User: The target is a RimI-like enzyme from Povalibacter, annotated as a ribosomal protein S18 acetylase, and the binder is a 77-residue minibinder.

Target sequence, possibly a single domain: MNAELAAAPIRRSRTVRTYVDGLKVVTFDPAFRDEFRRLNIAWLERYFRVEPIDEGVLGDPENVILAPGGEILFALLDGEVVGTVGLKLEAPDRFELTKMAVDERWQGRGFGQYLLETALAVARERGHERIVLYSQTELVPAIALYRKNGFVEVNEPLCGKYARCNIKMEKRLDR

Starting binder: SELDKEQAKEIRRILRRYKRLMKKAKDSDPWKIFRRYIKRVRRMYREEGISLSVYFNLFQEMEQVLIAALKAAAAGR

Where do they meet?

Advisor: The binder's second and third helices lie against a largely helical stretch of the target, Pro52 to Pro68, and a strand, Lys88 to Ala91. Every structure and binding outcome here is predicted rather than measured.

User: The first mutant changes the binder's Leu52 to Gln and Gln60 to Lys, both in helix 3. Leu52 grazes target Pro68, and Gln60 hydrogen-bonds to the backbone of target Glu90. Does it hold on as well as before?

Advisor: Yes, and far better in the prediction, making it the current lead. Gln52 still grazes Pro68, while Lys60 gives up the hydrogen bond and sits near the target's like-charged Lys88. These contacts don't explain the gain, and neither edit can be credited alone.

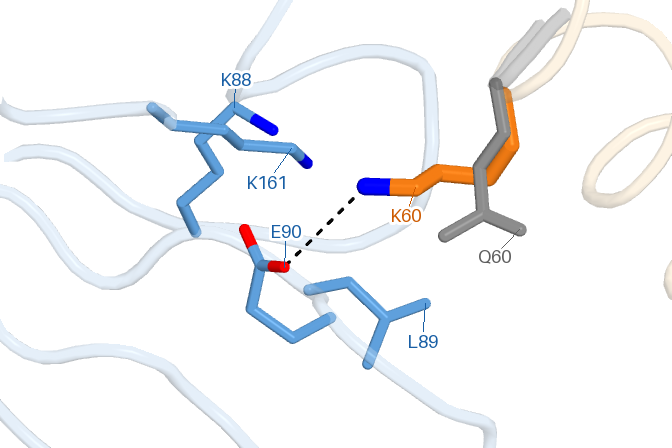
Gln60 to Lys near target Lys88, Leu89, Glu90 and Lys161, with the old side chain gray, the new one orange and target residues blue. The close-ups each come from a single predicted structure, whose polar contacts are dashed; the text goes by what most predictions agree on, which may be fewer bonds.

User: Building on that, take binder Glu63 to Asp and Leu66 to Ser. Glu63 forms a salt bridge with target Lys88, while Leu66 has no steady partner. Which way does affinity shift?

Advisor: Sharply downward, by prediction, with no reliable placement of the binder. Asp keeps the charge but may be too short to reach Lys88, and Ser may weaken the helix.

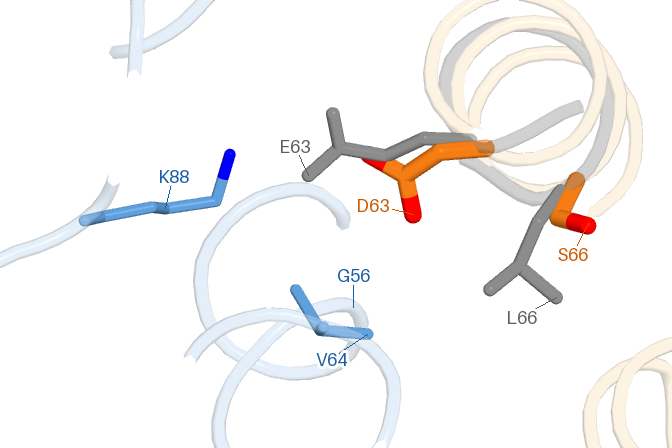
Glu63 to Asp and Leu66 to Ser, overlaid on the earlier pose beside target Gly56, Val64 and Lys88.

User: What happens with binder Ile38 to Thr and Leu66 to Phe? Ile38, in helix 2, rests against target Asn63, and Leu66 has no regular contact.

Advisor: Predicted binding stays about level, so the current lead stands. Thr38 hydrogen-bonds to Asn63 and Phe66 brushes target Gly56. Binder Phe59 picks up Asn63 too, but binder Trp31 loses target Asp60 and binder Leu70 loses target Glu55, so gains and losses may cancel.

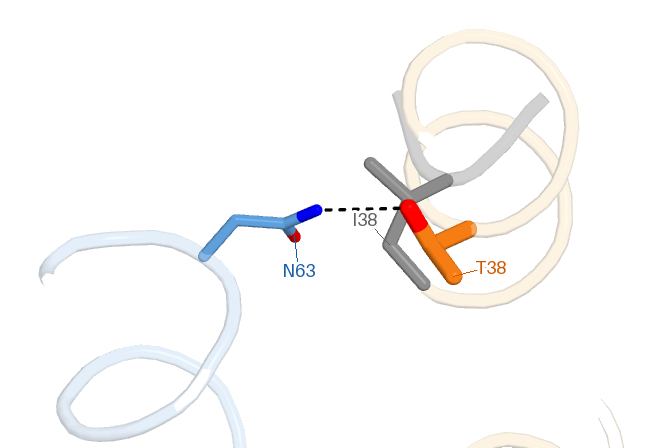
Ile38 to Thr beside target Asn63.

User: Is binder Leu66 to Tyr with Ile67 to Tyr an improvement? Leu66 has no lasting partner, while Ile67 nestles against target Pro52 and Ile53.

Advisor: No, it's a large predicted step backward, without a trustworthy pose. Two bulky rings may crowd a nonpolar patch that compact Ile fits.

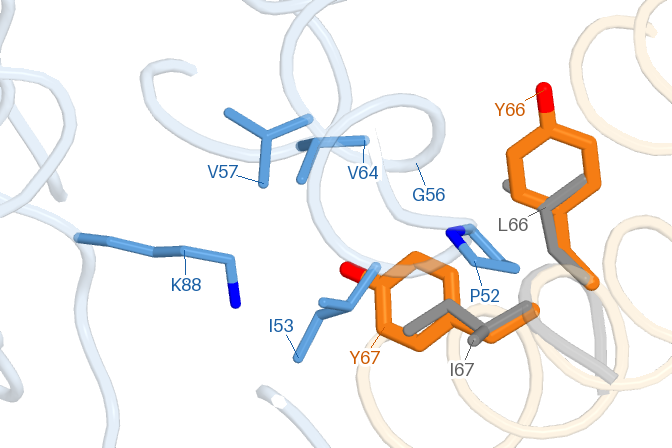
Leu66 to Tyr and Ile67 to Tyr, overlaid on the earlier pose near target Pro52, Ile53, Gly56, Val57, Val64 and Lys88.

User: Binder Phe59 lies against target Val64 and Pro68, and binder Leu70 against target Glu55. How would Phe59 to Trp and Leu70 to Glu change engagement?

Advisor: They weaken it greatly in the model, leaving the binder's position uncertain. Trp may be too large for its slot, and Glu70 would put negative charge beside Glu55.

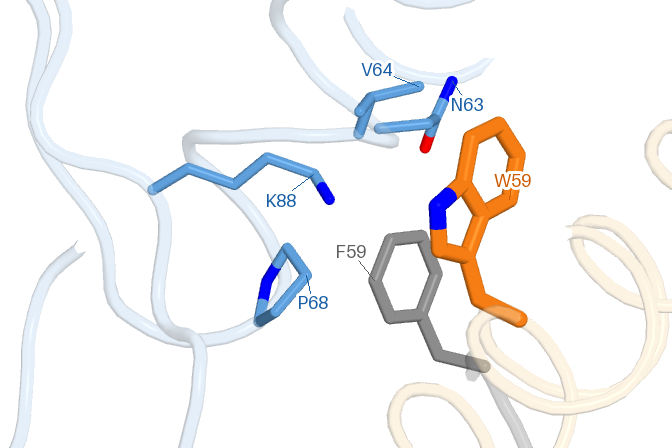
Phe59 to Trp among target Asn63, Val64, Pro68 and Lys88.

User: Assess binder Phe34 to Gln with Leu66 to Phe. Phe34, in helix 2, covers target Asn63 and Val64; Leu66 makes no steady contact.

Advisor: It is likely to lose much affinity, and no dependable pose emerges. Phe66 is tolerated alongside Thr38, so suspicion falls on Gln34, which removes a nonpolar ring from Val64.

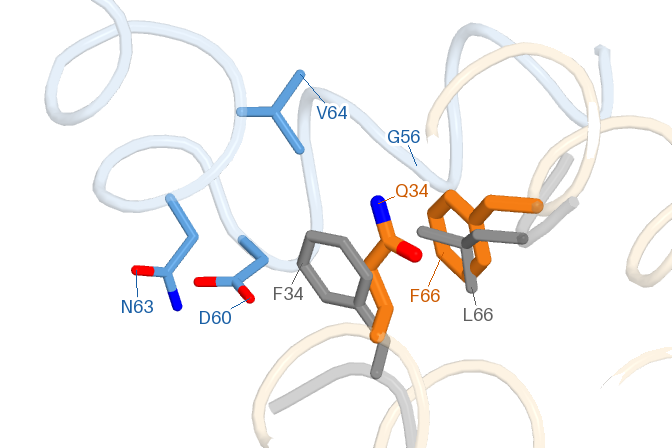
Phe34 to Gln and Leu66 to Phe near target Gly56, Asp60, Asn63 and Val64.

User: With binder Glu63 to Arg and Leu70 to Tyr, does it hold on as well? The old residues pair with target Lys88 and touch target Glu55, respectively.

Advisor: No, it is predicted to hold far less well, with no settled placement. Arg63 would turn attraction to Lys88 into repulsion, though the bulk of Tyr70 may also matter.

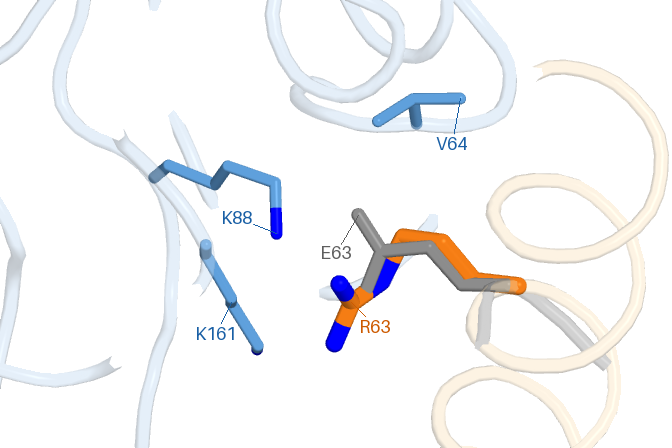
Glu63 to Arg, overlaid on the earlier pose near target Val64, Lys88 and Lys161.

User: Predict the direction for binder Phe59 to Tyr and Lys71 to Arg. Phe59 contacts target Val64 and Pro68, and Lys71 leans on target Pro52.

Advisor: Downward; affinity likely drops a long way. The binder shifts, with Tyr59 hydrogen-bonding to target Lys88 and Arg71 to the backbone of target Gly160. Binder Trp31 leaves target Gly59 and Asp60, and binder Phe34 leaves Val64. The new bonds apparently cannot repay that lost packing.

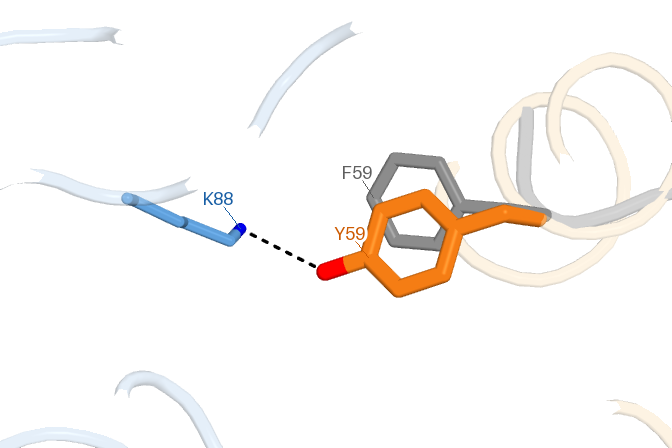
Phe59 to Tyr beside target Lys88, with the old binder overlaid on the new pose.

User: What happens with binder Phe34 to His and Arg35 to Phe? Phe34 sits on target Asn63 and Val64. Arg35 hydrogen-bonds to the backbone of target Gly59 and forms a salt bridge with target Asp60.

Advisor: Predicted binding decreases steeply, and the pose becomes unreliable. Phe can make neither of Arg's polar links, and His is probably too polar a cover for Val64.

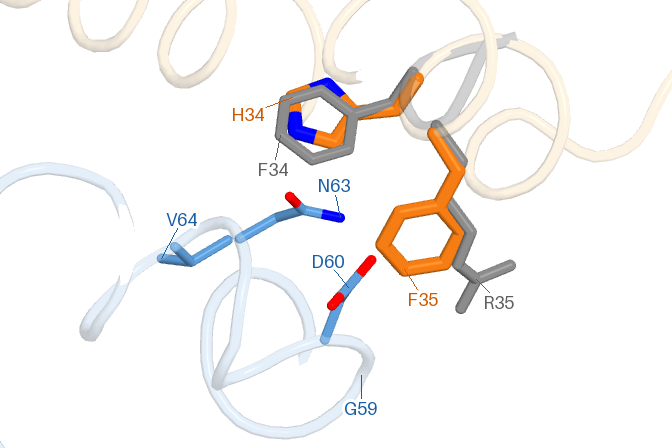
Phe34 to His and Arg35 to Phe, overlaid on the earlier pose near target Gly59, Asp60, Asn63 and Val64.

User: Does binder Ile38 to Thr with Asn57 to Tyr improve on the current lead? Ile38 touches target Asn63, while Asn57, in helix 3, has no steady partner.

Advisor: Yes, it's a predicted improvement and becomes the current lead. Thr38 both hydrogen-bonds to Asn63 and packs against it, while Tyr57 skims target Pro92. Binder Tyr55 gains packing and a backbone hydrogen bond at target Ala67, and binder Phe34 reaches target Asp60, although binder Arg42 loses Ala67 and binder Phe59 loses target Val64. Thr's hydroxyl suits an amide neighbor, but it brings no net gain with Phe66, so the benefit may depend on Tyr57 or the combination.

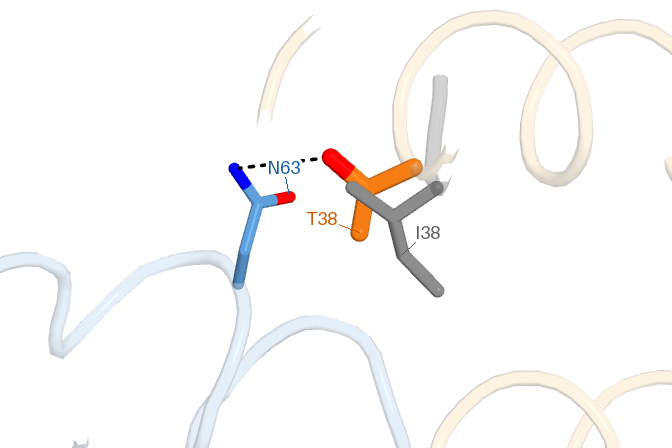
Ile38 to Thr next to target Asn63.

User: From there, how would binder Pro30 to Ile and Trp31 to Gln change engagement? Both are in helix 2. Pro30 has no regular contact, while Trp31 spreads across target Glu55, Gly56, Gly59 and Asp60.

Advisor: They weaken modelled engagement. Ile30 finds no partner, and Gln31 hydrogen-bonds to the backbone of target Pro52. The binder moves, forming a salt bridge from its Lys39 to Asp60 but pulling its Phe34 off target Asp60, Asn63 and Val64. Glycines leave a flat surface, which a broad ring probably covers better than Gln.

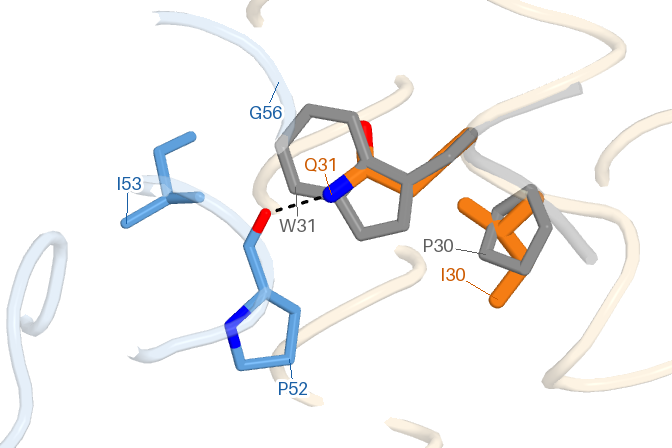
Pro30 to Ile and Trp31 to Gln near target Pro52, Ile53 and Gly56, with the old binder overlaid on the new pose.

User: Assess binder Lys19 to Arg with Ile67 to Phe. Lys19, in helix 1, has no steady target contact; Ile67 meets target Pro52 and Ile53.

Advisor: It is likely to lose considerable affinity. Arg19 remains unengaged, and Phe67 keeps only Ile53. The pose changes, taking binder Trp31 off target Glu55, Gly59 and Asp60. As with Tyr here, the ring may be too bulky.

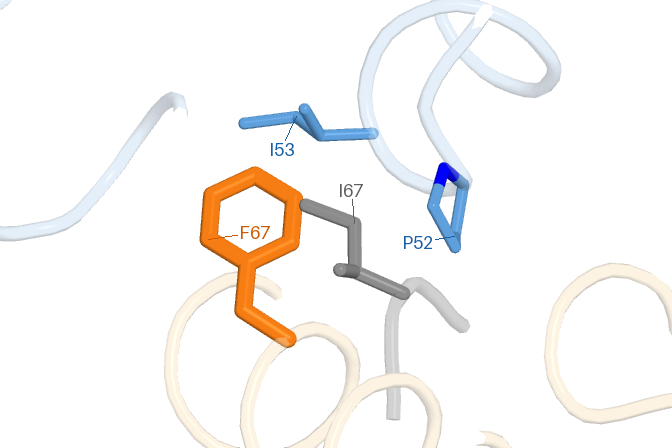
Ile67 to Phe beside target Pro52 and Ile53.

User: Does it hold on as well with binder Arg46 to Glu and Ile67 to Phe? Arg46, in helix 2, touches target Ala6, and Ile67 sits on target Pro52 and Ile53.

Advisor: No, its predicted hold is much poorer. Glu46 loses Ala6, and Phe67 contacts Ile53 and target Lys161. The binder slides and its Trp31 loses the same partners, which points toward the shared Phe67.

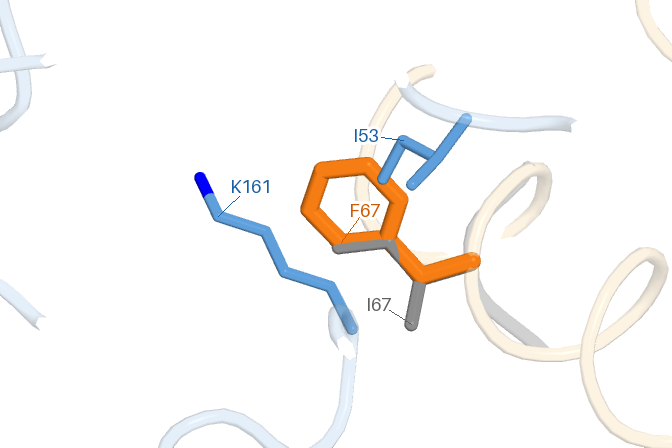
Ile67 to Phe near target Ile53 and Lys161, with the old binder overlaid on the new pose.

User: Which way does affinity go with binder Arg46 to Ala and Leu70 to Asn? They start against target Ala6 and Glu55, respectively.

Advisor: Steeply downward in the prediction, with no convincing pose. Ala may fall short of Ala6, while Asn offers less nonpolar surface than Leu and is less comfortable in a helix.

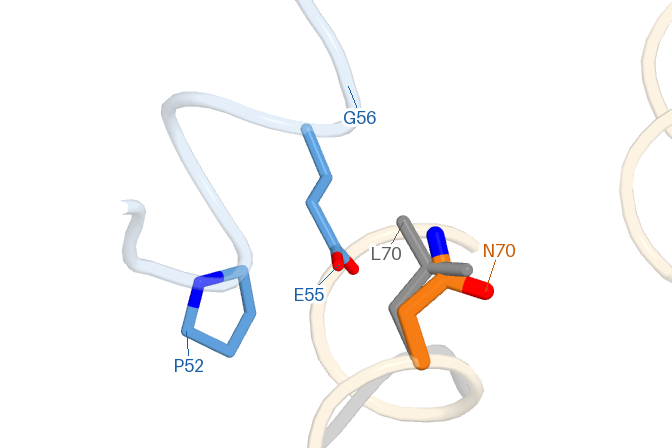
Leu70 to Asn, overlaid on the earlier pose near target Pro52, Glu55 and Gly56.

User: What happens with binder Arg35 to Val and Leu70 to Tyr? Arg35 bonds to target Gly59 and Asp60, and Leu70 rests on target Glu55.

Advisor: Computed binding decreases greatly. Val35 has no steady contact, and Tyr70 moves onto target Pro52 and Ile53. In the shifted pose, binder Trp31 and Phe34 both lose Asp60, suggesting that Arg35 helps anchor helix 2, though Tyr70 could also displace it.

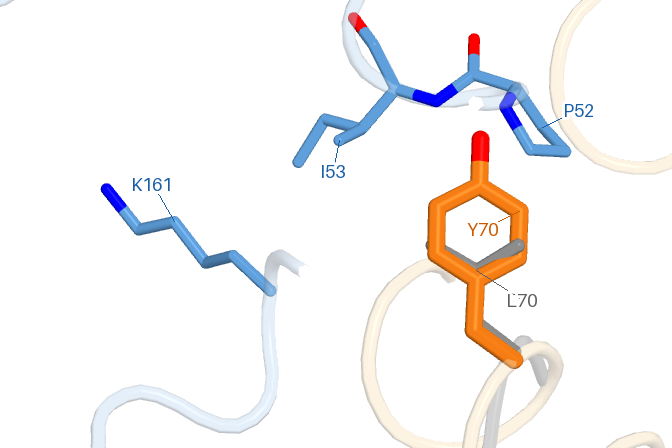
Leu70 to Tyr near target Pro52, Ile53 and Lys161, with the old binder overlaid on the new pose.

User: Is binder Glu63 to Asn with Leu70 to Lys an improvement? Glu63 touches target Val64 and pairs with target Lys88; Leu70 contacts target Glu55.

Advisor: No, it's a big predicted step backward, with the placement in doubt. Neutral Asn cannot keep the salt bridge, and any attraction between Lys70 and Glu55 seems insufficient to compensate.

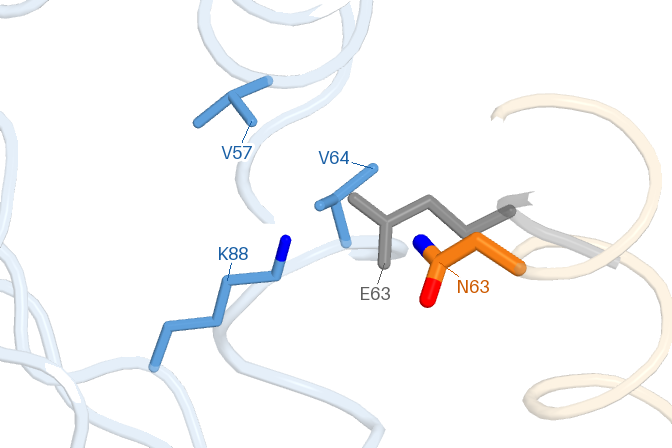
Glu63 to Asn near target Val57, Val64 and Lys88.

User: How would binder Phe59 to Tyr and Lys71 to Tyr change engagement? Phe59 now lies against target Asn63, Ala67 and Pro68, and Lys71 against target Pro52.

Advisor: They weaken predicted engagement severely. Tyr59 keeps Pro68 and hydrogen-bonds to the backbone of target Asn63 and Val64, while Tyr71 packs against target Lys161 and bonds to its backbone. The binder shifts, and its Trp31 leaves target Glu55, Gly59 and Asp60. Tyr59's hydroxyl may favor a different seating, but both mutants carrying it also alter Lys71.

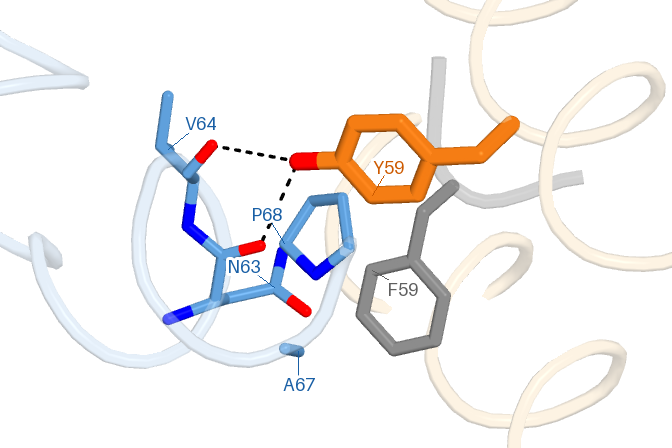
Phe59 to Tyr among target Asn63, Val64, Ala67 and Pro68.

User: Which design comes out best, and what does this target want?

Advisor: The best carries Ile38 to Thr, Leu52 to Gln, Asn57 to Tyr and Gln60 to Lys. It is predicted to bind far better than the start, with a confidently modelled interface.

Final binder: SELDKEQAKEIRRILRRYKRLMKKAKDSDPWKIFRRYTKRVRRMYREEGISQSVYFYLFKEMEQVLIAALKAAAAGR

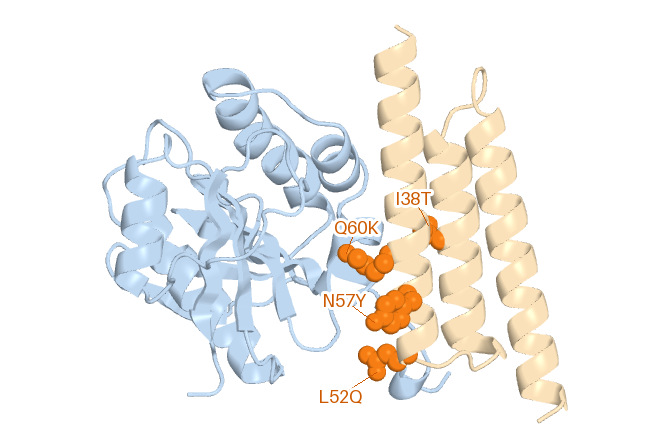
The whole final complex, with the target pale blue, the binder pale orange and side chains that differ from the start as orange spheres.

On binder helix 2, the predictions favor broad Trp31 over the target's glycines, nonpolar Phe34 on target Val64, and positive Arg35 at target Asp60. Binder Thr38 and Arg42 hydrogen-bond to target Asn63, while binder Tyr45 and Arg46 rest on target Ala6.

On helix 3, they favor Phe59 against target Pro68, long acidic Glu63 facing target Lys88, compact Ile67 on target Pro52 and Ile53, Leu70 on target Glu55, and Lys71 on Pro52. Binder Tyr55 meets target Ala67, and binder Phe56 covers target Leu89 and Ala91.

Because edits come in pairs, individual lessons remain inferences. The predictions lean against bigger rings at binder positions 59 and 67, polar replacements at 34 and 70, breaking either salt bridge, and new hydrogen bonds that come at the cost of Trp31's seat on the target.